# Reading an antibody interface on a DUF1540 protein

The target is a DUF1540 domain-containing protein from Actinomycetes, possibly a single domain of the full protein. The binder is an antibody Fv, made of heavy-chain and light-chain variable domains.

Target sequence: MADMPRILDCSVTSCSYNKDKNCGAAAITVGYSTSCTTFIPLTVKGGLERAKPFVGACQKADCVHNSALECTAAAISVGAGTADCLSFEAR

Starting antibody: VH: QVQLLQSGAELVRPGASVTLSCKASGYTFTKSNLHWVKQTPVRGLDWIGAFNPRTDVIASNQKVKGRAILTADKSSSTAYMELRSLTSEDSAVYYCTRLKDDDDPAVWGTGTTVTVSS VL: DVLMTQTPLSLPVSLGGQASISCRSSQSVVDSSGNNYLEWYLQKPGQSPKLLIYKASNRDSGVPDRFSGSGSGTDFTLKISRVETEDLGVYYCFQNLQLPYTFGGGTKLEIK

Predicted structure:
């Protein structure tokens, strides 16, 4: 695989993929609202035990890190609130 | 009590590499990210990067671009930072730190002085 | 990168006086829930940095109430009332919203 951005941490503990502020999904998508669209707040926890998630797609085309709807940042964090991509930087 | 014990001072030549260590105690090593911060008199404090010991994910400042290699040994609760291709601009005090979290107080290591001289 | 600009660079103050330090970020350090990811640190001579204020206005445990943080968005202030000799050192603001995390350039508090 190409070097895809990793997720350093995620503070959205209500997400079913969140375990101890880490993401258990295989990959995430950042939507055009700058939020993680993989977020889901079910009553049960899911995800992979030893996930190494990456950003698979980014719909926020006006971010300086967006190239061809992929993220070029080395890593991102996902923040509280609406599962915000914390590496967003407007062009 | 939570402590971050850093390795001793280093005197190195330009072009060489150095590895700094940060041994954590008093908390579960894999529950918190560890950060590295550089300090010089001119620039003050500069964040270098972070290591997530649960996932091995690294975030690094572009300013160190591939020269700072962050690793850890989970069995000894020790984080490492290797600095490669040293120049005089790398002469600094380097701190490891656990930043403030909702659940955990901030903790700073005592710092390691690196001196790069020919 | 988020640039953090502190003013003043040097701040002489009388014992018992009041000090005010400004920190401005080049872009908002507020998340979508309204939390300000802005911290204030004090580094005393010969010591490691020590957290004073987190989330812009919350004092860390053991920090005297004469330290207060305020502000939101891009403009933040640290105020120190009744300055004591223990308060001497360099103060740094720090944003930890966006990678890379960044510090201000520092403000040296000195007694006149």
């Amino acid at each position: 695989m190409a070097d895809m951005p990793r997720i350093l941490d995620c503070s959205v503990t209500s997400c079913s993929y969140n375990k101890d502020k880490n993401c258990g999904a295989a990959a995430i998508t950042v939507g055009y609202s700058t939020s993680c669209t993989t977020f889901i707040p079910l009553t049960v926890k899911g995800g992979l035990e030893r996930a190494k998630p990456f950003v698979g797609a980014c719909q926020k085309a006006d971010c300086v890190h967006n190239s061809a709807l992929e993220c070029t940042a080395a890593a991102i964090s996902v923040g509280a609130g609406t599962a915000d991509c914390l590496s967003f930087e407007a062009r | 009590q939570v402590q971050l014990l850093q390795s001793g001072a280093e005197l190195v030549r330009p072009g060489a590499s150095v590895t700094l260590s940060c041994k954590a105690s008093g908390y579960t090593f894999t529950k918190s990210n560890l950060h590295w911060v550089k300090q010089t008199p001119v620039r003050g404090l500069d964040w270098i990067g972070a290591f997530n010991p649960r996932t091995d994910v690294i975030a690094s400042n572009q300013k160190v671009k591939g020269r700072a290699i962050l690793t850890a040994d989970k069995s000894s609760s020790t984080a490492y930072m290797e600095l490669r291709s040293l120049t005089s601009e790398d002469s600094a005090v380097y701190y490891c730190t656990r930043l403030k979290d909702d659940d955990d107080p901030a903790v700073w290591g005592t710092g390691t002085t690196v001196t790069v001289s020919s | 990168d988020v640039l953090m600009t502190q003013t003043p660079l040097s701040l002489p103050v009388s014992l018992g006086g009041q000090a005010s330090i400004s920190c401005r970020s080049s872009q908002s350090v507020v998340d979508s829930s309204g939390n300000n990811y802005l911290e204030w640190y004090l580094q005393k001579p010969g010591q490691s940095p020590k957290l004073l204020i987190y989330k812009a206005s919350n004092r860390d445990s053991g920090v005297p109430d004469r330290f207060s943080g305020s502000g939101s968005g891009t403009d933040f202030t640290l105020k120190i009332s009744r300055v004591e000799t223990e308060d001497l050192g360099v103060y740094y603001c720090f944003q930890n919203l966006q990678l890379p995390y960044t510090f201000g350039g520092g403000t040296k508090l000195e007694i006149k």

The target's site is built from loops, mainly Arg6 to Ser11, Asp20 to Asn22, Ala51 to Pro53, and much of Ala75 to Phe88. Numbering runs sequentially along each chain rather than following an antibody scheme.

Every structure and binding effect described here is a computational prediction, with nothing measured. Each candidate is compared with the parent, the best design up to that point.

## 1. Heavy-chain T55D and light-chain S33A

My read on T55D with S33A is a probable gain in predicted affinity. In CDR-H2, heavy-chain Thr55 only grazes the target's Asn22, Ala51 and Lys52, whereas the negatively charged Asp55 forms a salt bridge with target Arg6. In CDR-L1, light-chain Ala33 lacks serine's hydroxyl and gives up a hydrogen bond to the target's Gly81 backbone.

The salt bridge is a plausible source of the gain, but the replacements arrive together, so neither can take the credit. Both enter the parent.

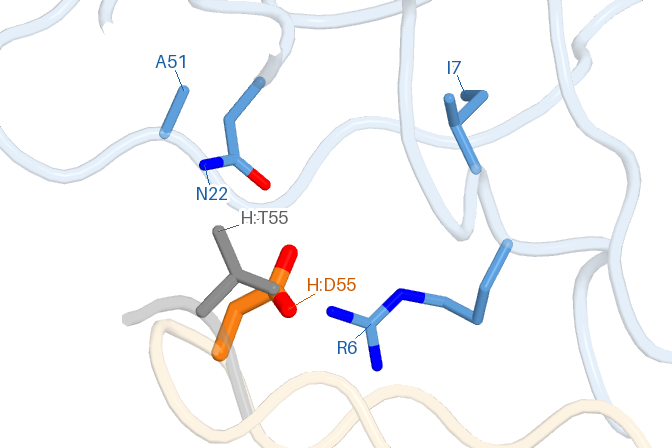
Heavy-chain T55D near target Arg6, Ile7, Asn22 and Ala51, with the old side chain gray, the new one orange and target residues blue. Only one of the repeated predictions is pictured each time, with dashes for its possible hydrogen bonds; the discussion ignores those that don't recur across predictions.

## 2. Heavy-chain N33W

Against the target, N33W makes for a much worse binder in the model. Heavy-chain Asn33, in CDR-H1, hydrogen-bonds to target Asp9. With tryptophan, no reliable bound arrangement emerges. The large ring probably cannot fit where the compact amide meets its partner. Asn33 stays.

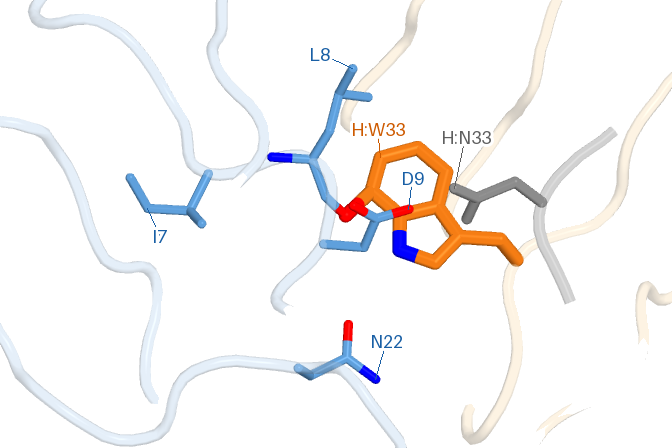
Heavy-chain N33W beside target Ile7, Leu8, Asp9 and Asn22.

## 3. Heavy-chain V57A

As a result of V57A, predicted affinity increases. Heavy-chain Val57, in CDR-H2, rests against target Arg6 and Leu8, while alanine keeps only the Arg6 contact. Its neighbors gain, however. Heavy-chain Asp55 adds a backbone hydrogen bond to target Arg6 and packs against target Lys52, and heavy-chain Asp56 forms a salt bridge with that lysine.

The smaller side chain may let the whole loop settle more favorably. This candidate becomes the parent.

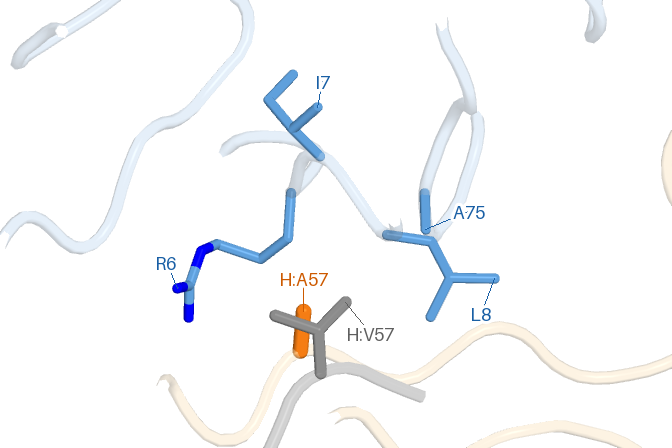
Heavy-chain V57A beside target Arg6, Ile7, Leu8 and Ala75.

## 4. Heavy-chain D55F

The D55F variant is predicted to bind far less avidly than the parent. Heavy-chain Asp55 engages both Arg6 and Lys52 of the target, but the phenylalanine version cannot be placed with confidence. A bulky, uncharged ring seems poorly suited to these positively charged neighbors. The parent keeps Asp55.

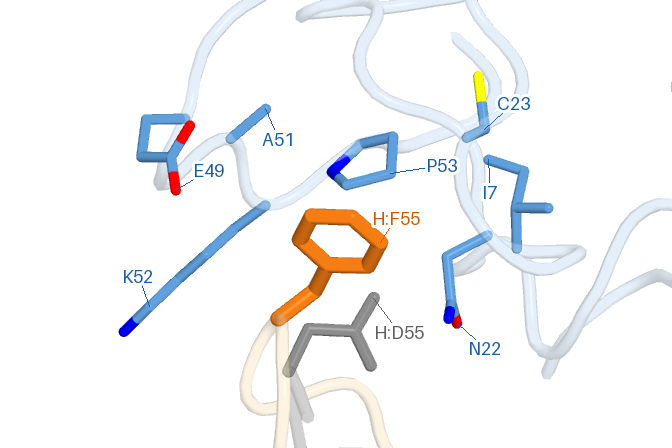
Heavy-chain D55F among target residues including Ile7, Asn22, Ala51, Lys52 and Pro53.

## 5. Heavy-chain A57I

For A57I, my read is a large loss in predicted affinity. Heavy-chain Ile57 reaches target Ile7 and Leu8 as well as the Arg6 that alanine touches. Yet heavy-chain Asp55 loses its salt bridge and backbone hydrogen bond to target Arg6, along with its packing against target Lys52.

Alanine outperforms both valine and isoleucine, suggesting that bulk here keeps the loop from its best polar contacts. Ala57 remains.

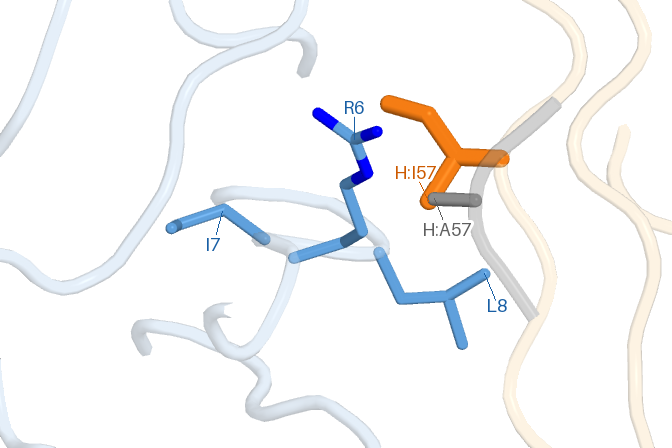
Heavy-chain A57I beside target Arg6, Ile7 and Leu8.

## 6. Light-chain A33W

A33W makes for a much worse predicted binder. Light-chain Ala33 lies against target Ala80, and tryptophan extends that contact to Gly81. Meanwhile, light-chain Ser32 loses its hydrogen bond to the target's Ala80 backbone and its packing on Thr82. Heavy-chain Asp102 also loses a salt bridge with target Lys21.

The ring may wedge the surfaces apart where serine or alanine fits. The replacement is dropped.

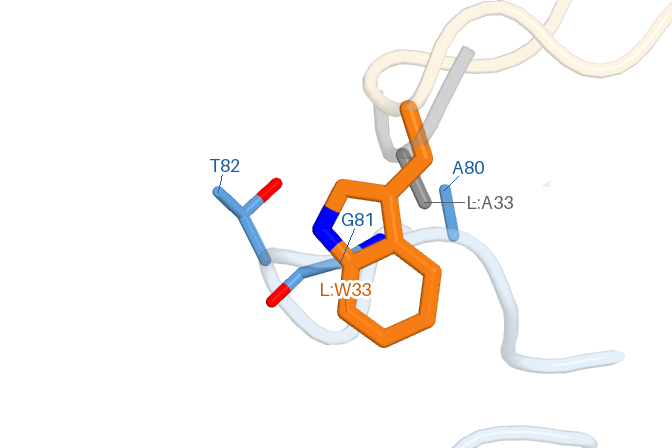
Light-chain A33W beside target Ala80, Gly81 and Thr82.

## 7. Heavy-chain D101E

With D101E, computed affinity holds. Heavy-chain Asp101, in CDR-H3, packs against target Lys21 and forms a salt bridge with it. The longer glutamate has no persistent target contact.

The contacts do not explain why this costs so little, though other acidic residues in the loop might compensate. The parent is unchanged.

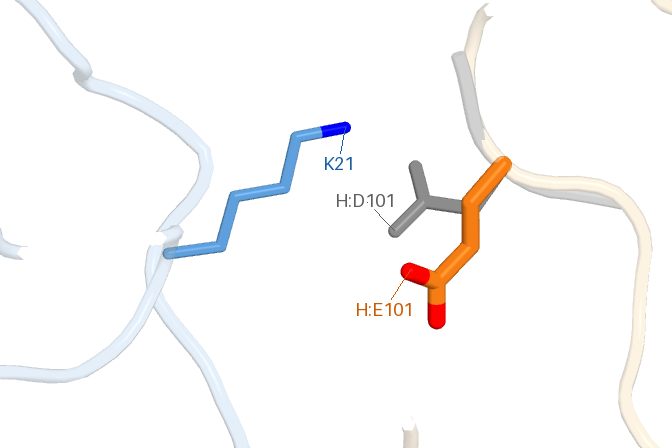
Heavy-chain D101E near target Lys21.

## 8. Heavy-chain D102Y

The D102Y variant is expected to bind less avidly than the parent. In CDR-H3, heavy-chain Asp102 forms a salt bridge with target Lys21, whereas tyrosine merely leans on it. Light-chain Ser32 also shifts, gaining a backbone hydrogen bond to target Asp84 but no longer packing on Thr82.

Unlike D101E, this replacement removes a negative charge near the lysine, which may explain the difference. Asp102 is retained.

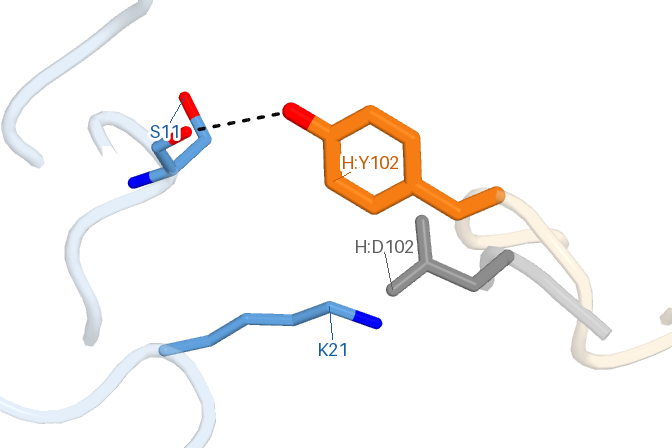
Heavy-chain D102Y near target Ser11 and Lys21.

## 9. Heavy-chain A50L

I read A50L as a large loss in predicted affinity. Heavy-chain Ala50, in CDR-H2, sits against target Leu8, and the leucine candidate yields no dependable complex. Although leucine is hydrophobic like its partner, there is probably room for little more than a methyl group. Ala50 stays.

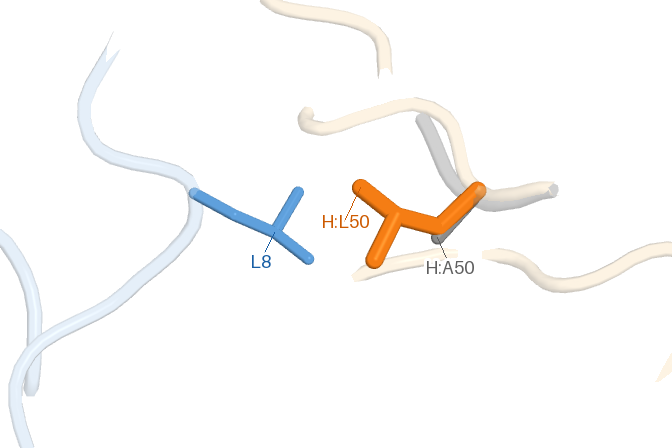
Heavy-chain A50L beside target Leu8, with the variant overlaid on the parent's pose.

## 10. Light-chain Q98K

Against the target, Q98K makes for a better modelled binder. In CDR-L3, light-chain Gln98 hydrogen-bonds to the target's Phe88 backbone, and Lys98 does the same.

These contacts leave the gain unexplained. The added positive charge might suit nearby acidic target residues, but no new salt bridge appears. Lys98 is carried forward.

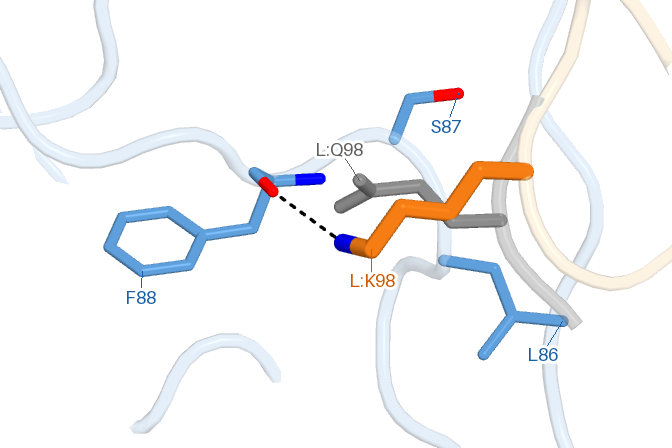
Light-chain Q98K beside target Leu86, Ser87 and Phe88.

## 11. Heavy-chain D55P

As a result of D55P, predicted affinity decreases. Heavy-chain Pro55 preserves the backbone hydrogen bond to target Arg6, but loses the salt bridge and the packing against target Lys52. Heavy-chain Asn33 and Ala57 also slip off target Leu8 and Arg6, respectively.

Proline and phenylalanine both remove the charge and both fall short, supporting the inference that an acid matters here. Asp55 remains.

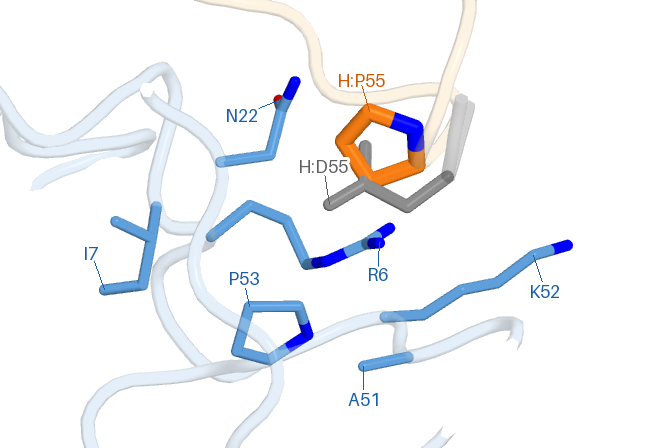
Heavy-chain D55P among target Arg6, Ile7, Asn22, Ala51, Lys52 and Pro53.

## 12. Light-chain Y101D

The Y101D variant is predicted to bind less avidly than the parent. Light-chain Tyr101, in CDR-L3, only brushes target Leu8 and Ser77, and aspartate makes no lasting contact. Elsewhere, light-chain Ser32 loses its hydrogen bond to target Asp84, and light-chain Lys98 loses its bond to the target's Phe88 backbone.

The tyrosine may therefore help position the light-chain loops. It is kept.

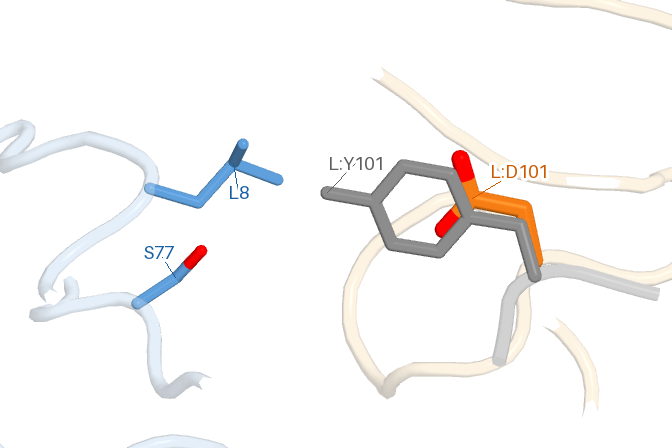
Light-chain Y101D near target Leu8 and Ser77.

## 13. Heavy-chain N52S

My read on N52S is a steep drop in predicted affinity. Heavy-chain Asn52, in CDR-H2, hydrogen-bonds to the target's Leu8 backbone and to its Asn22. Serine scarcely reaches either. Heavy-chain Arg54 also loses a hydrogen bond to the target's Lys19 backbone, while heavy-chain Lys31 gains contact with target Asp20.

Asparagine's amide appears to span these target loops in a way that a shorter hydroxyl cannot. Asn52 stays.

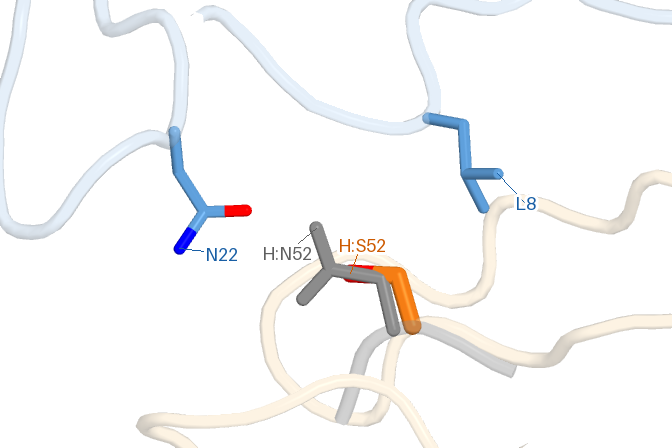
Heavy-chain N52S beside target Leu8 and Asn22.

## 14. Heavy-chain R54P and light-chain Q27T

Together, R54P and Q27T make for a worse predicted binder. Heavy-chain Arg54, in CDR-H2, hydrogen-bonds to the target's Lys19 backbone and packs on Asn22, which proline only skims. In CDR-L1, light-chain Gln27 just touches target Glu89, and threonine has no stable contact.

Heavy-chain Asp55 also loses its salt bridge with target Arg6 and its packing on Lys52, while light-chain Ser32 loses its bond to the target's Ala80 backbone. Proline may distort CDR-H2, but the replacements' effects cannot be separated. Neither is kept.

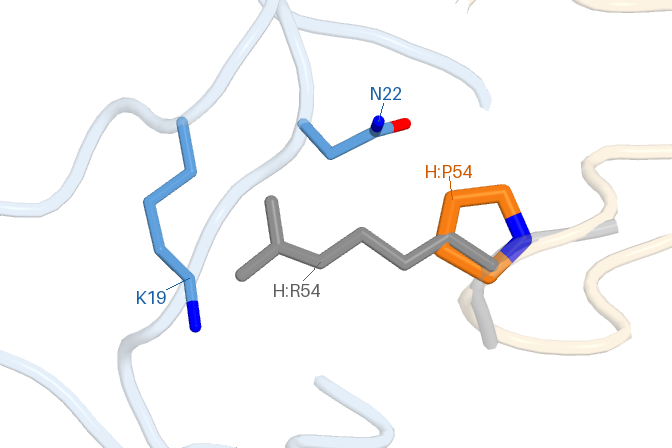
Heavy-chain R54P near target Lys19 and Asn22.

## 15. Light-chain L97I

With L97I, predicted affinity stays about the same. Leucine and isoleucine at this CDR-L3 position both pack against target Leu86, as suits hydrophobic side chains of equal size. Light-chain Lys98 adds a hydrogen bond to the target's Leu86 backbone, without evident benefit. The parent retains Leu97.

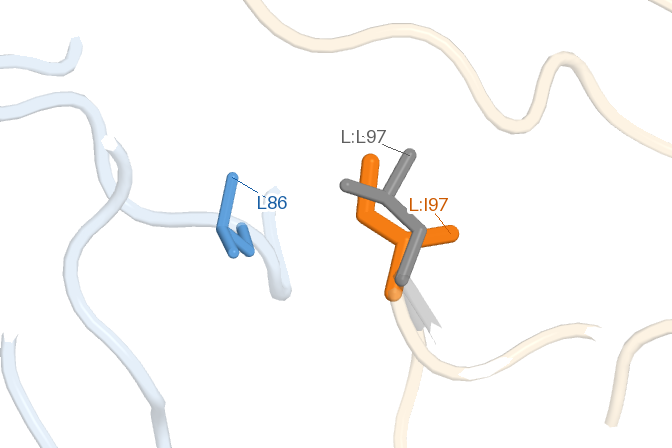
Light-chain L97I beside target Leu86.

## 16. Heavy-chain A59N

The A59N variant is expected to bind much less avidly than the parent. In CDR-H2, both heavy-chain Ala59 and Asn59 make only slight contact with target Leu8 and Ala75. However, heavy-chain Asn33 stops packing on target Leu8, and heavy-chain Arg54 loses its bond to the target's Lys19 backbone.

A larger, polar group may disturb this nonpolar patch, though the contacts only partly explain so large a loss. Ala59 remains.

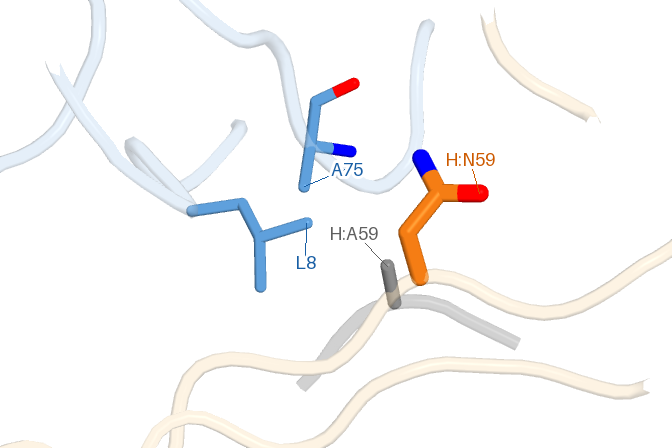
Heavy-chain A59N near target Leu8 and Ala75.

## 17. Light-chain L99F

For L99F, my read is a probable gain in predicted affinity. Light-chain Leu99, in CDR-L3, packs against target Leu8, Ala75 and Ile76. Phenylalanine keeps these contacts and extends to Ser77, while heavy-chain Ala57 gains contact with target Leu8.

This largely hydrophobic surface seems to have room for a broad ring, which covers it more fully. The replacement is kept.

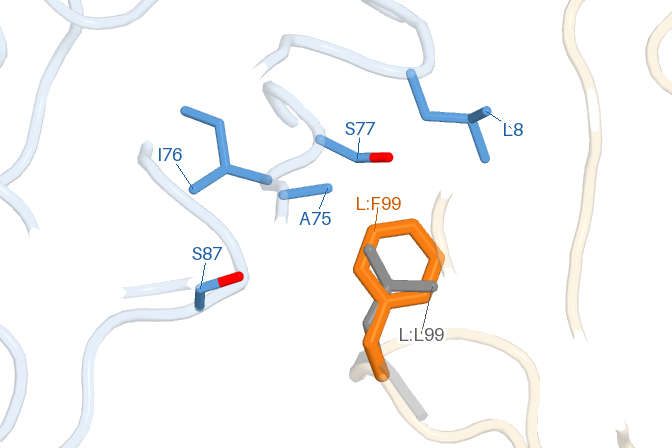
Light-chain L99F against target Leu8, Ala75, Ile76, Ser77 and Ser87.

## The resulting design

The best design overall carries heavy-chain T55D and V57A with light-chain S33A, Q98K and L99F. It is predicted to bind far better than the starting antibody, and its interface is modelled with confidence.

Final antibody: VH: QVQLLQSGAELVRPGASVTLSCKASGYTFTKSNLHWVKQTPVRGLDWIGAFNPRDDAIASNQKVKGRAILTADKSSSTAYMELRSLTSEDSAVYYCTRLKDDDDPAVWGTGTTVTVSS VL: DVLMTQTPLSLPVSLGGQASISCRSSQSVVDSAGNNYLEWYLQKPGQSPKLLIYKASNRDSGVPDRFSGSGSGTDFTLKISRVETEDLGVYYCFQNLKFPYTFGGGTKLEIK

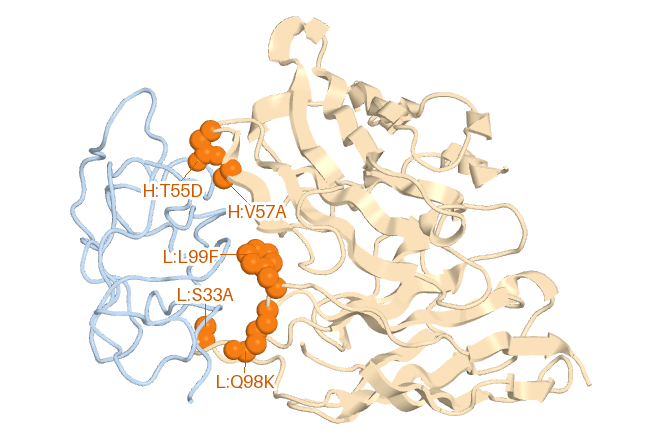
The whole final complex, with the target pale blue, the binder pale orange and side chains that differ from the start as orange spheres.

## What the predictions favor

Around target Leu8, the predictions favor a close fit. Heavy-chain positions 50, 57 and 59 do best with alanine, while light-chain 99 benefits from an aromatic ring reaching target Ala75 to Ser77. Heavy-chain Asn33 and Asn52 supply compact amides for the target's Asp9, Leu8 backbone and Asn22.

The target's positive charges favor acidic partners: heavy-chain Asp55 and Asp56 for Arg6 and Lys52, and an acidic CDR-H3 near Lys21. Heavy-chain Arg54 supplies the reverse pairing, forming a salt bridge with target Asp20 in the final model.

Along target Ala80 to Phe88, the favored light-chain has a hydrogen-bonding Ser32, a small residue at 33, leucine or isoleucine at 97 and lysine at 98, with Tyr101 retained nearby.

The predictions argue against bulk at heavy-chain 33, 50 and 57 or light-chain 33, against shortening heavy-chain Asn52, and against removing the charge at heavy-chain 55 or 102. They also disfavor a larger side chain whose added contacts come at the expense of its neighbors' hydrogen bonds and salt bridges.